Target, a bacterial NUDIX domain-containing protein: MSADSNGDLRFPVSVKGVLLENSRVVLLLNERDEWELPGGRLERGEDPIACLEREFAEELGIGVVAEGILDCWLYRVLPEKEVLIITYGVRRADQREFRASIEHRKFGIFAIPELDGIAMPEGYRRSIRKYAARRSAC

Starting design, a 64-residue minibinder: MRERPLVVRGRGSPEMREIMRAALELIMRLTGEPYVAELDDDAVIRGYTEEDYERRERRRRRRR

A model of the two together, with the target as the first chain:
């Protein structure tokens, strides 16, 4: 965990969403050839839920409703660059088909057991498993 | 673990306060120390130790 010269901690914030349908999760393939949850950087003055809704519309062409925070973890993108990841469970607000944005090469829909076989940061896998477990307990 | 105080600068929605609490809890778990969390104007979460935060607050009052 990085601190500035005064010992102060500074973290940009990204919000991410887990959409589970039929025990499968939608993921996006990024420029590093890693799979990630849909979502993105919180912008100045932006409400976190509005950010989440904006990102799903932009990245997948669908509307979602947030169901609460699942996880908070620190993703070290580079040795000196850490981003705070706030992950929500989400459900659909509409039934439109997924449509990948130009910022990601493609989306994929994966069963939970398949997650161990793809390139993806462990924090995302943990958050997805938390949501799957919560949904099963219902 | 007892509820910890959060310091939010600027306008904060209930949703923003929720993520600030989650961030603070994570920071305290990783460092083992109490921190104060603030959201700055660039949507960045800042963390200060309680001692540093109290020191900054005293300076702020003296400059009134």
């Amino acid at each position: 965990m990085s601190a500035d010269s005064n010992g102060d901690l500074r973290f940009p914030v990204s919000v991410k969403g887990v959409l589970l349908e039929n025990s499968r999760v939608v993921l996006l393939l990024n420029e590093r050839d890693e799979w990630e949850l849909p979502g993105g950087r919180l912008e100045r003055g932006e409400d976190p839920i509005a950010c989440l809704e904006r990102e799903f519309a932009e990245e997948l062409g669908i509307g979602v409703v947030a169901e609460g925070i699942l996880d908070c973890w620190l993703y070290r993108v580079l040795p000196e660059k850490e981003v705070l990841i706030i992950t929500y469970g989400v459900r659909r607000a509409d039934q439109r088909e997924f449509r990948a944005s130009i910022e990601h090469r493609k989306f994929g829909i994966f069963a939970i057991p398949e997650l161990d076989g793809i390139a993806m940061p462990e924090g995302y896998r943990r958050s997805i498993r938390k949501y799957a477990a919560r949904r099963s307990a219902c | 673990m007892r509820e910890r105080p959060l310091v939010v600068r600027g306008r904060g929605s209930p949703e923003m306060r929720e993520i600030m609490r989650a961030a603070l809890e994570l920071i305290m778990r990783l460092t083992g120390e109490p921190y104060v969390a603030e959201l700055d104007d660039d949507a960045v979460i800042r963390g200060y130790t309680e001692e540093d935060y109290e020191r900054r607050e005293r300076r702020r009052r003296r400059r009134r």

The binder meets the target in two main ways. Its first helix lies across a largely hydrophobic surface that includes target Pro48, Ile69, Cys72, Trp73 and Ile86. Its third strand pairs with the target strand carrying Leu9, Arg10 and Phe11. Around these contacts, binder side chains form salt bridges with target Asp8, Arg10 and Arg44.

All structures and binding effects here are predicted by computation, and none has been measured. Each design is compared with the parent sequence, the best one so far.

## Design 1: Ala23→Lys

Binder Ala23, in the first helix, grazes target Cys72 and Leu84. The model says Ala23→Lys greatly weakens the interface, and it finds no reliable binding pose. A long, charged side chain probably fits poorly against this nonpolar surface.

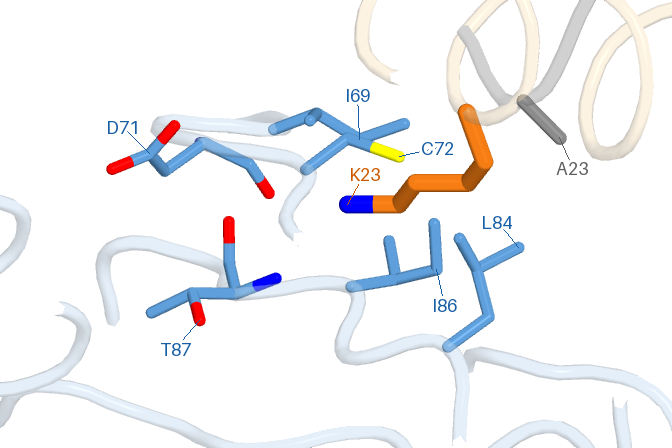
Ala23→Lys overlaid on the parent pose near target Cys72, Leu84 and Ile86, with the old side chain gray, the new one orange and target residues blue. These views use one predicted model apiece and draw its polar contacts as dashes; the description keeps to bonds found in a majority of the models.

## Design 2: Leu26→Thr + Arg46→Val

Binder Leu26, in the first helix, rests against target Cys72 and Trp73. Binder Arg46, in the third strand, lies along target Arg10 despite their shared charge. With both substitutions applied, predicted binding drops sharply, and the placement becomes uncertain. Each shortens a contacting side chain, so either or both could be responsible.

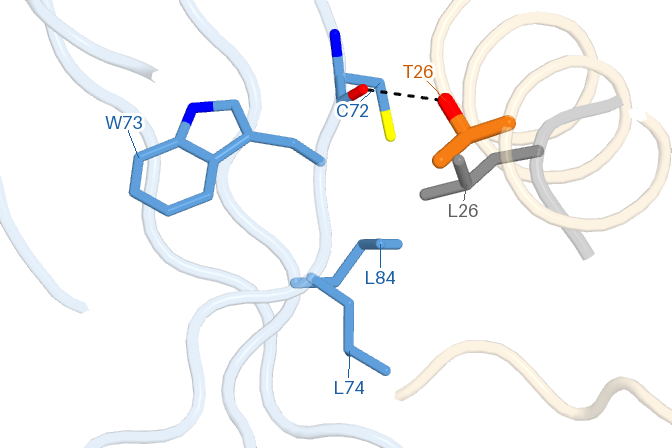
Leu26→Thr with target Cys72, Trp73, Leu74 and Leu84.

## Design 3: Asp52→Gly

Binder Asp52, in the second helix, sits near another negative charge, target Asp8. Bearing Asp52→Gly, the binder is predicted to bind about as strongly as before, and the parent sequence stays. The glycine makes no consistent contact, while binder Tyr35 gains a hydrogen bond to the backbone of target Gly7. Any repulsion at this spot appears to cost little.

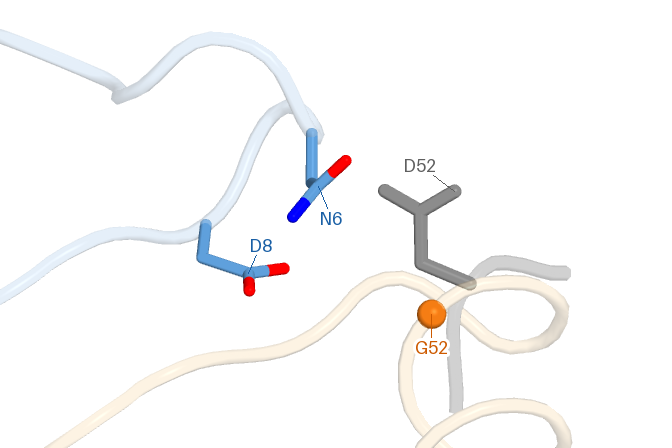
Asp52→Gly with target Asn6 and Asp8.

## Design 4: Ala23→Gly

The methyl group of binder Ala23 lies just within reach of target Cys72 and Leu84. With Ala23→Gly in place, the modelled binder underperforms the parent sequence and has no dependable pose. Glycine removes that light contact and tends to destabilize helices. Taken with the lysine result, this suggests a position suited to a small, helix-friendly side chain.

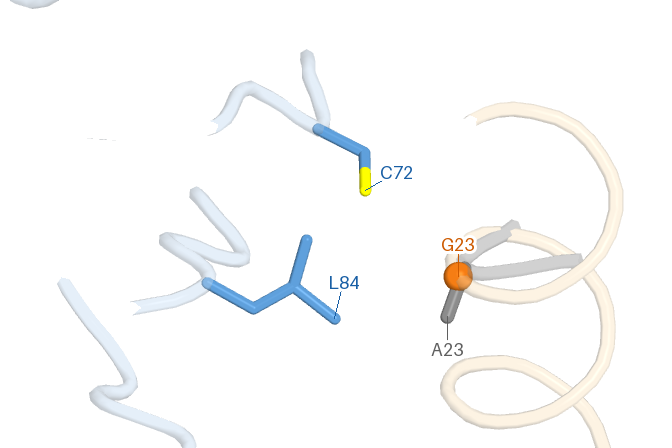
Ala23→Gly with target Cys72 and Leu84.

## Design 5: Val44→Ala

Binder Val44, in the third strand, contacts target Arg10 and Phe11. Val44→Ala is expected to raise affinity substantially, and this design becomes the parent sequence. The alanine still touches target Arg10 but no longer reaches Phe11. Losing a contact does not explain the gain, though a smaller side chain may let the paired strands settle more comfortably.

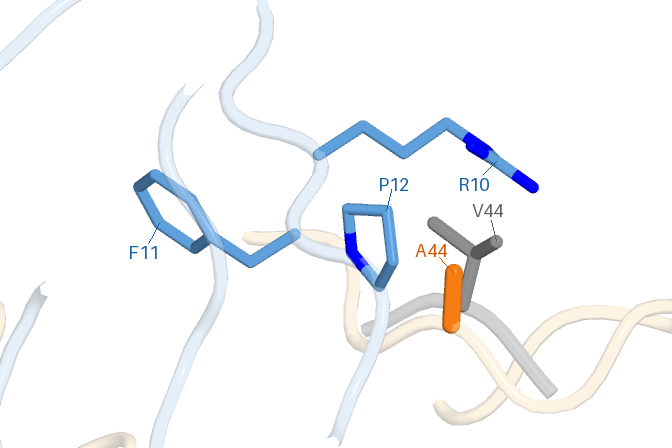
Val44→Ala with target Arg10, Phe11 and Pro12.

## Design 6: Arg46→Thr

Binder Arg46 runs alongside target Arg10, bringing two positive charges together. The model says Arg46→Thr weakens the interface. Threonine only brushes target Leu9 and Arg10, and a new salt bridge between binder Asp42 and target Arg10 does not compensate. The packing of the long arginine side chain seems to outweigh its charge penalty.

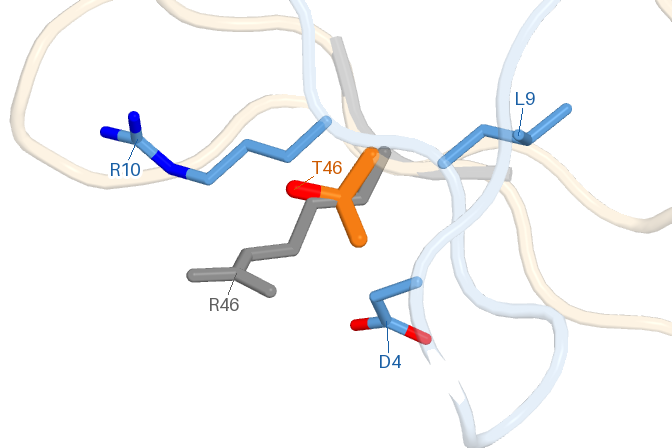
Arg46→Thr with target Asp4, Leu9 and Arg10.

## Design 7: Asp40→Glu

Binder Asp40, in the second strand, forms a salt bridge with target Arg10. If Asp40→Glu is applied, computed binding falls steeply, and no convincing pose emerges. The charge is unchanged, so the extra methylene may put the carboxylate in the wrong place or disturb the binder's local fold.

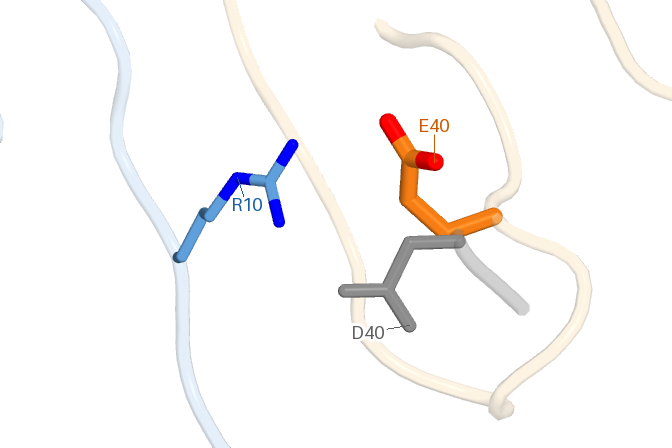
Asp40→Glu with target Arg10.

## Design 8: Glu15→Lys + Ile27→Val

Both positions lie in the binder's first helix. Glu15 contacts target Pro48 and Ile49, close to the negative Asp47, while binder Ile27 meets target Leu9 and Phe11. Bearing both substitutions, the binder is predicted to bind far less strongly, with no well-defined placement. Lysine could in principle pair with target Asp47, and valine trims a hydrophobic contact, but their effects cannot be separated here.

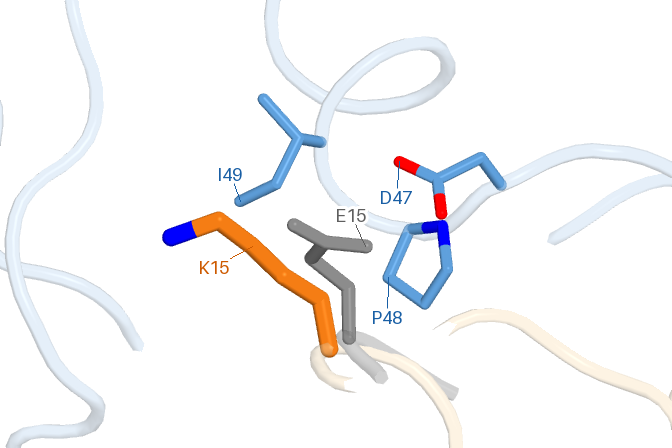
Glu15→Lys with target Asp47, Pro48 and Ile49.

## Design 9: Met16→Leu

Binder Met16, early in the first helix, spans target Leu42 and Pro48. With Met16→Leu in place, the binder appears weaker than the parent sequence in the model. Leucine keeps target Pro48 but loses Leu42, and binder Asp42 picks up a salt bridge with target Arg10. Methionine's longer, unbranched chain is probably what lets it cover both hydrophobic partners.

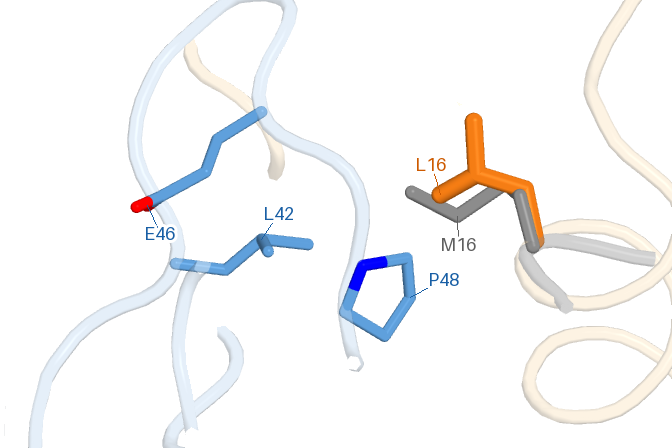
Met16→Leu with target Leu42, Glu46 and Pro48.

## Design 10: Ile19→Trp

Binder Ile19, in the first helix, nestles among target Pro48, Ile69 and Ile86. Ile19→Trp is expected to lower affinity greatly, and the model cannot place the binder with confidence. The indole ring is likely too bulky for this hydrophobic hollow.

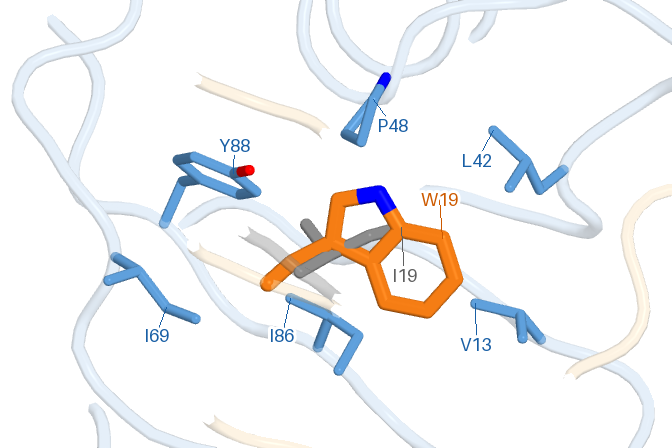
Ile19→Trp with target Val13, Leu42, Pro48, Ile69, Ile86 and Tyr88.

## Design 11: Asp41→Glu + Ala43→Ser

Binder Asp41, in the loop before the third strand, has a backbone hydrogen bond to target Arg44. Binder Ala43, in that strand, touches target Leu42 and Glu43. The model says the pair strengthens the interface, so both substitutions enter the parent sequence.

The serine stays against target Leu42 and adds hydrogen bonds to the backbone of target Glu43 and Gly45. The glutamate only skims target Arg44, and binder Ile19 loses touch with target Ile69. The new hydrogen bonds are a plausible source of the gain, but neither substitution is tested alone.

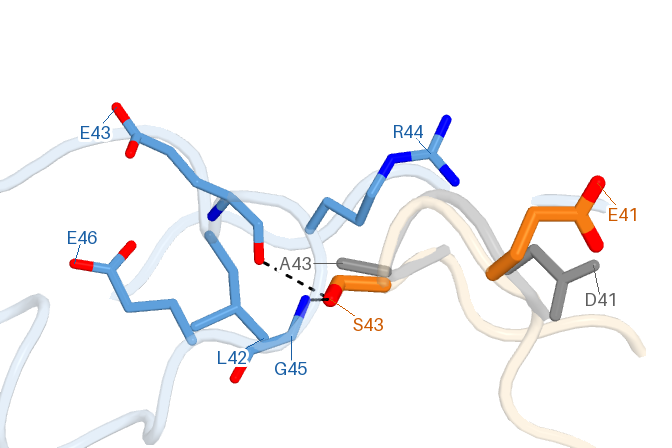
Asp41→Glu + Ala43→Ser with target Leu42, Glu43, Arg44 and Gly45.

## Design 12: Glu41→Trp

Binder Glu41 makes only glancing contact with target Arg44. If Glu41→Trp is applied, predicted binding goes down sharply, leaving no trustworthy pose. So light a contact hardly explains the loss. The loop may tolerate a large aromatic poorly, or the negative charge may help near the arginine.

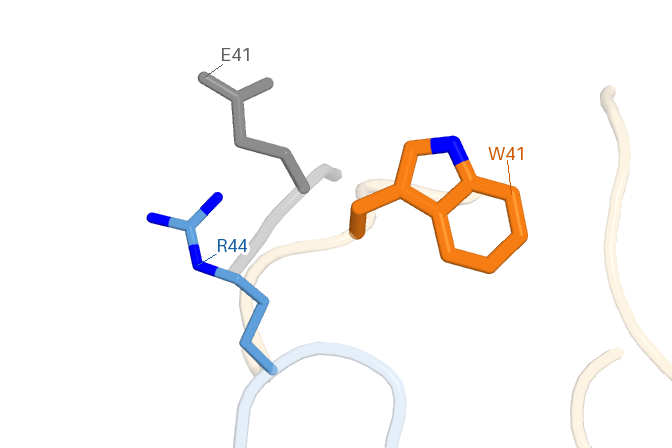
Glu41→Trp overlaid on the parent pose beside target Arg44.

## Design 13: Ile19→Val

Binder Ile19 now rests on target Pro48 and Ile86. Bearing Ile19→Val, the binder has roughly unchanged predicted strength, so isoleucine stays. Valine keeps both contacts, while farther along the helix binder Leu30 reaches target Leu74 and binder Thr31 meets target Met1. The hollow seems to accept a slightly smaller aliphatic residue much more readily than tryptophan.

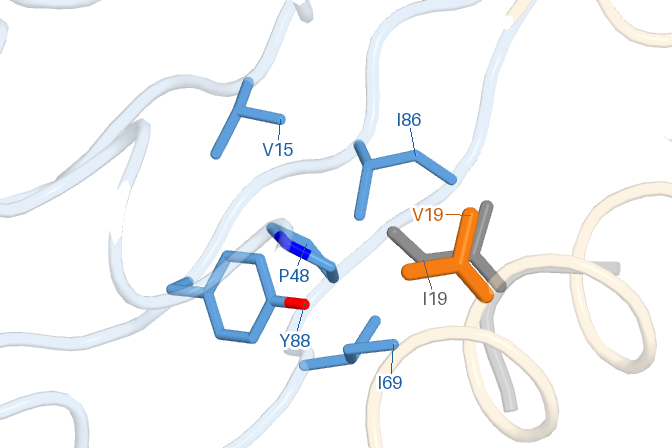
Ile19→Val with target Val15, Pro48, Ile69, Ile86 and Tyr88.

## Design 14: Glu15→Ala

Binder Glu15 lies against target Pro48 and Ile49, with its carboxylate near target Asp47. With Glu15→Ala in place, the modelled binder roughly matches the parent sequence, which is retained. Alanine preserves both packing contacts and removes the like-charge pairing, and binder Thr31 gains contact with target Met1. The useful packing probably comes from atoms near the backbone, with the negative charge mattering little.

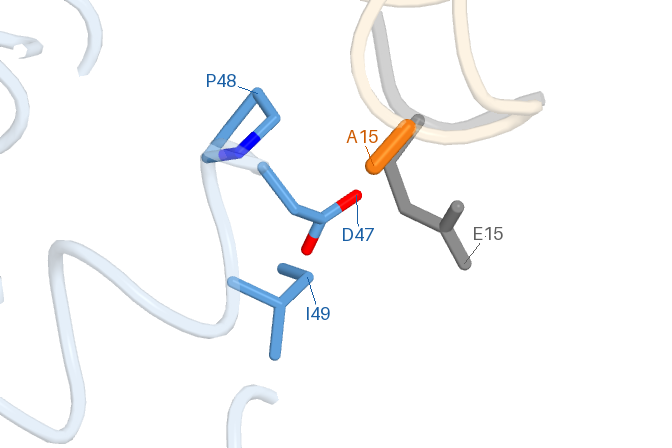
Glu15→Ala with target Asp47, Pro48 and Ile49.

## Design 15: Gly47→Asn

Binder Gly47, in the third strand, shares a backbone hydrogen bond with target Leu9. Gly47→Asn is expected to lower affinity by a wide margin, and the pose becomes unreliable. A side chain here may point into nonpolar surroundings, where an amide would lack hydrogen-bond partners.

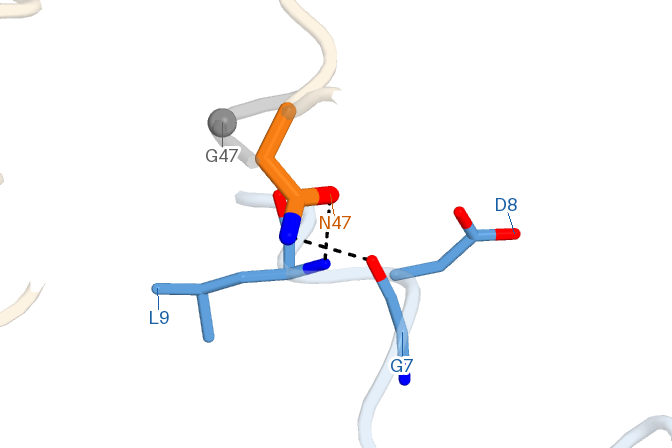
Gly47→Asn with target Gly7, Asp8 and Leu9.

## Design 16: Ala22→Gln

Binder Ala22, in the first helix, sits against target Cys72. The model says Ala22→Gln greatly weakens the interface. Glutamine still touches target Cys72, so the contacts offer no clear explanation. Its longer, polar side chain may keep the helix from seating closely.

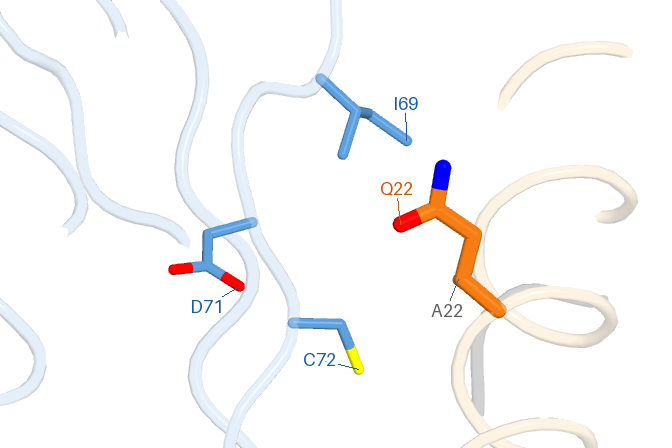
Ala22→Gln with target Ile69, Asp71 and Cys72.

## Design 17: Gly47→Phe

Binder Gly47 holds target Leu9 through its backbone alone. If Gly47→Phe is applied, predicted binding goes up, and the substitution is kept. The backbone hydrogen bond persists, and the ring lies against target Leu9, Phe11 and Leu84. Binder Ile45 also reaches target Leu84, while binder Ile27 loses target Leu9. Since phenylalanine is larger than asparagine, the difference between them is probably chemical: this patch rewards nonpolar surface.

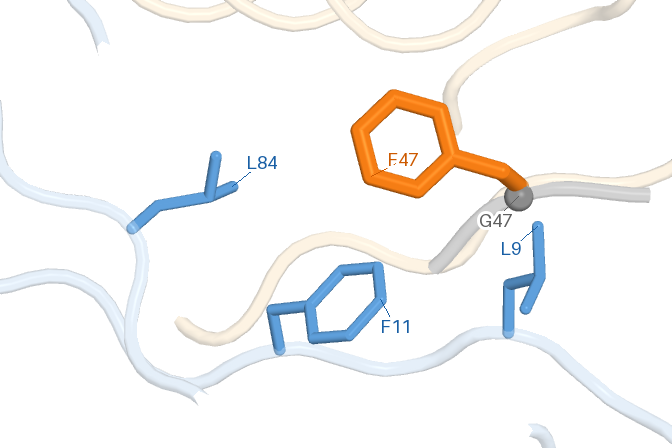
Gly47→Phe with target Leu9, Phe11 and Leu84.

## What this target wants

The best design overall carries Asp41→Glu + Ala43→Ser + Val44→Ala + Gly47→Phe: MRERPLVVRGRGSPEMREIMRAALELIMRLTGEPYVAELDEDSAIRFYTEEDYERRERRRRRRR

It is predicted to bind far better than the starting design, with a confidently modelled interface in which binder Glu41 forms a salt bridge with target Arg44.

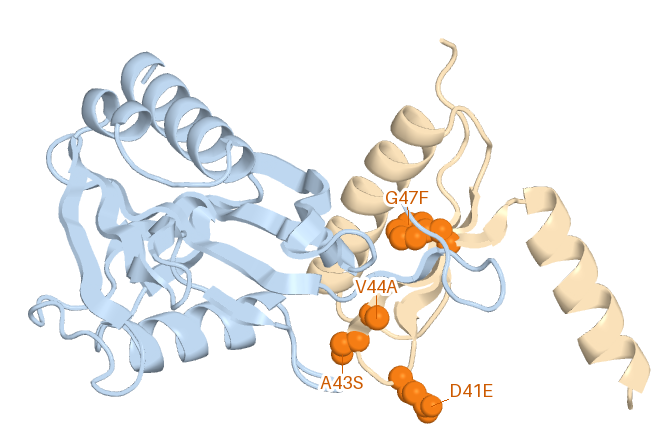
The whole final complex, with the target pale blue, the binder pale orange and the side chains changed from the start shown as orange spheres.

Along the binder's third strand, the predictions favor backbone pairing from positions 45 and 47 to target Phe11 and Leu9. They prefer a small alanine at binder position 44, a long arginine at 46, and a hydrophobic ring at 47 over target Leu9, Phe11 and Leu84. Just upstream, they favor binder Asp40 facing target Arg10, and Glu41 together with Ser43, which hydrogen-bonds to the target backbone.

On the binder's first helix, they favor a close hydrophobic fit: methionine at 16, isoleucine or valine at 19, and alanine at 22 and 23. Binder Leu26 and Ile27 contact the target too, but are only changed alongside other residues.

The predictions argue against tryptophan at binder positions 19 and 41, the polar side chains tried at 22, 23 and 47, glycine at 23, and lengthening the acid at 40. Removing like-charge pairings at 15, 46 or 52 brings no predicted gain, and at 46 it comes with a loss of packing.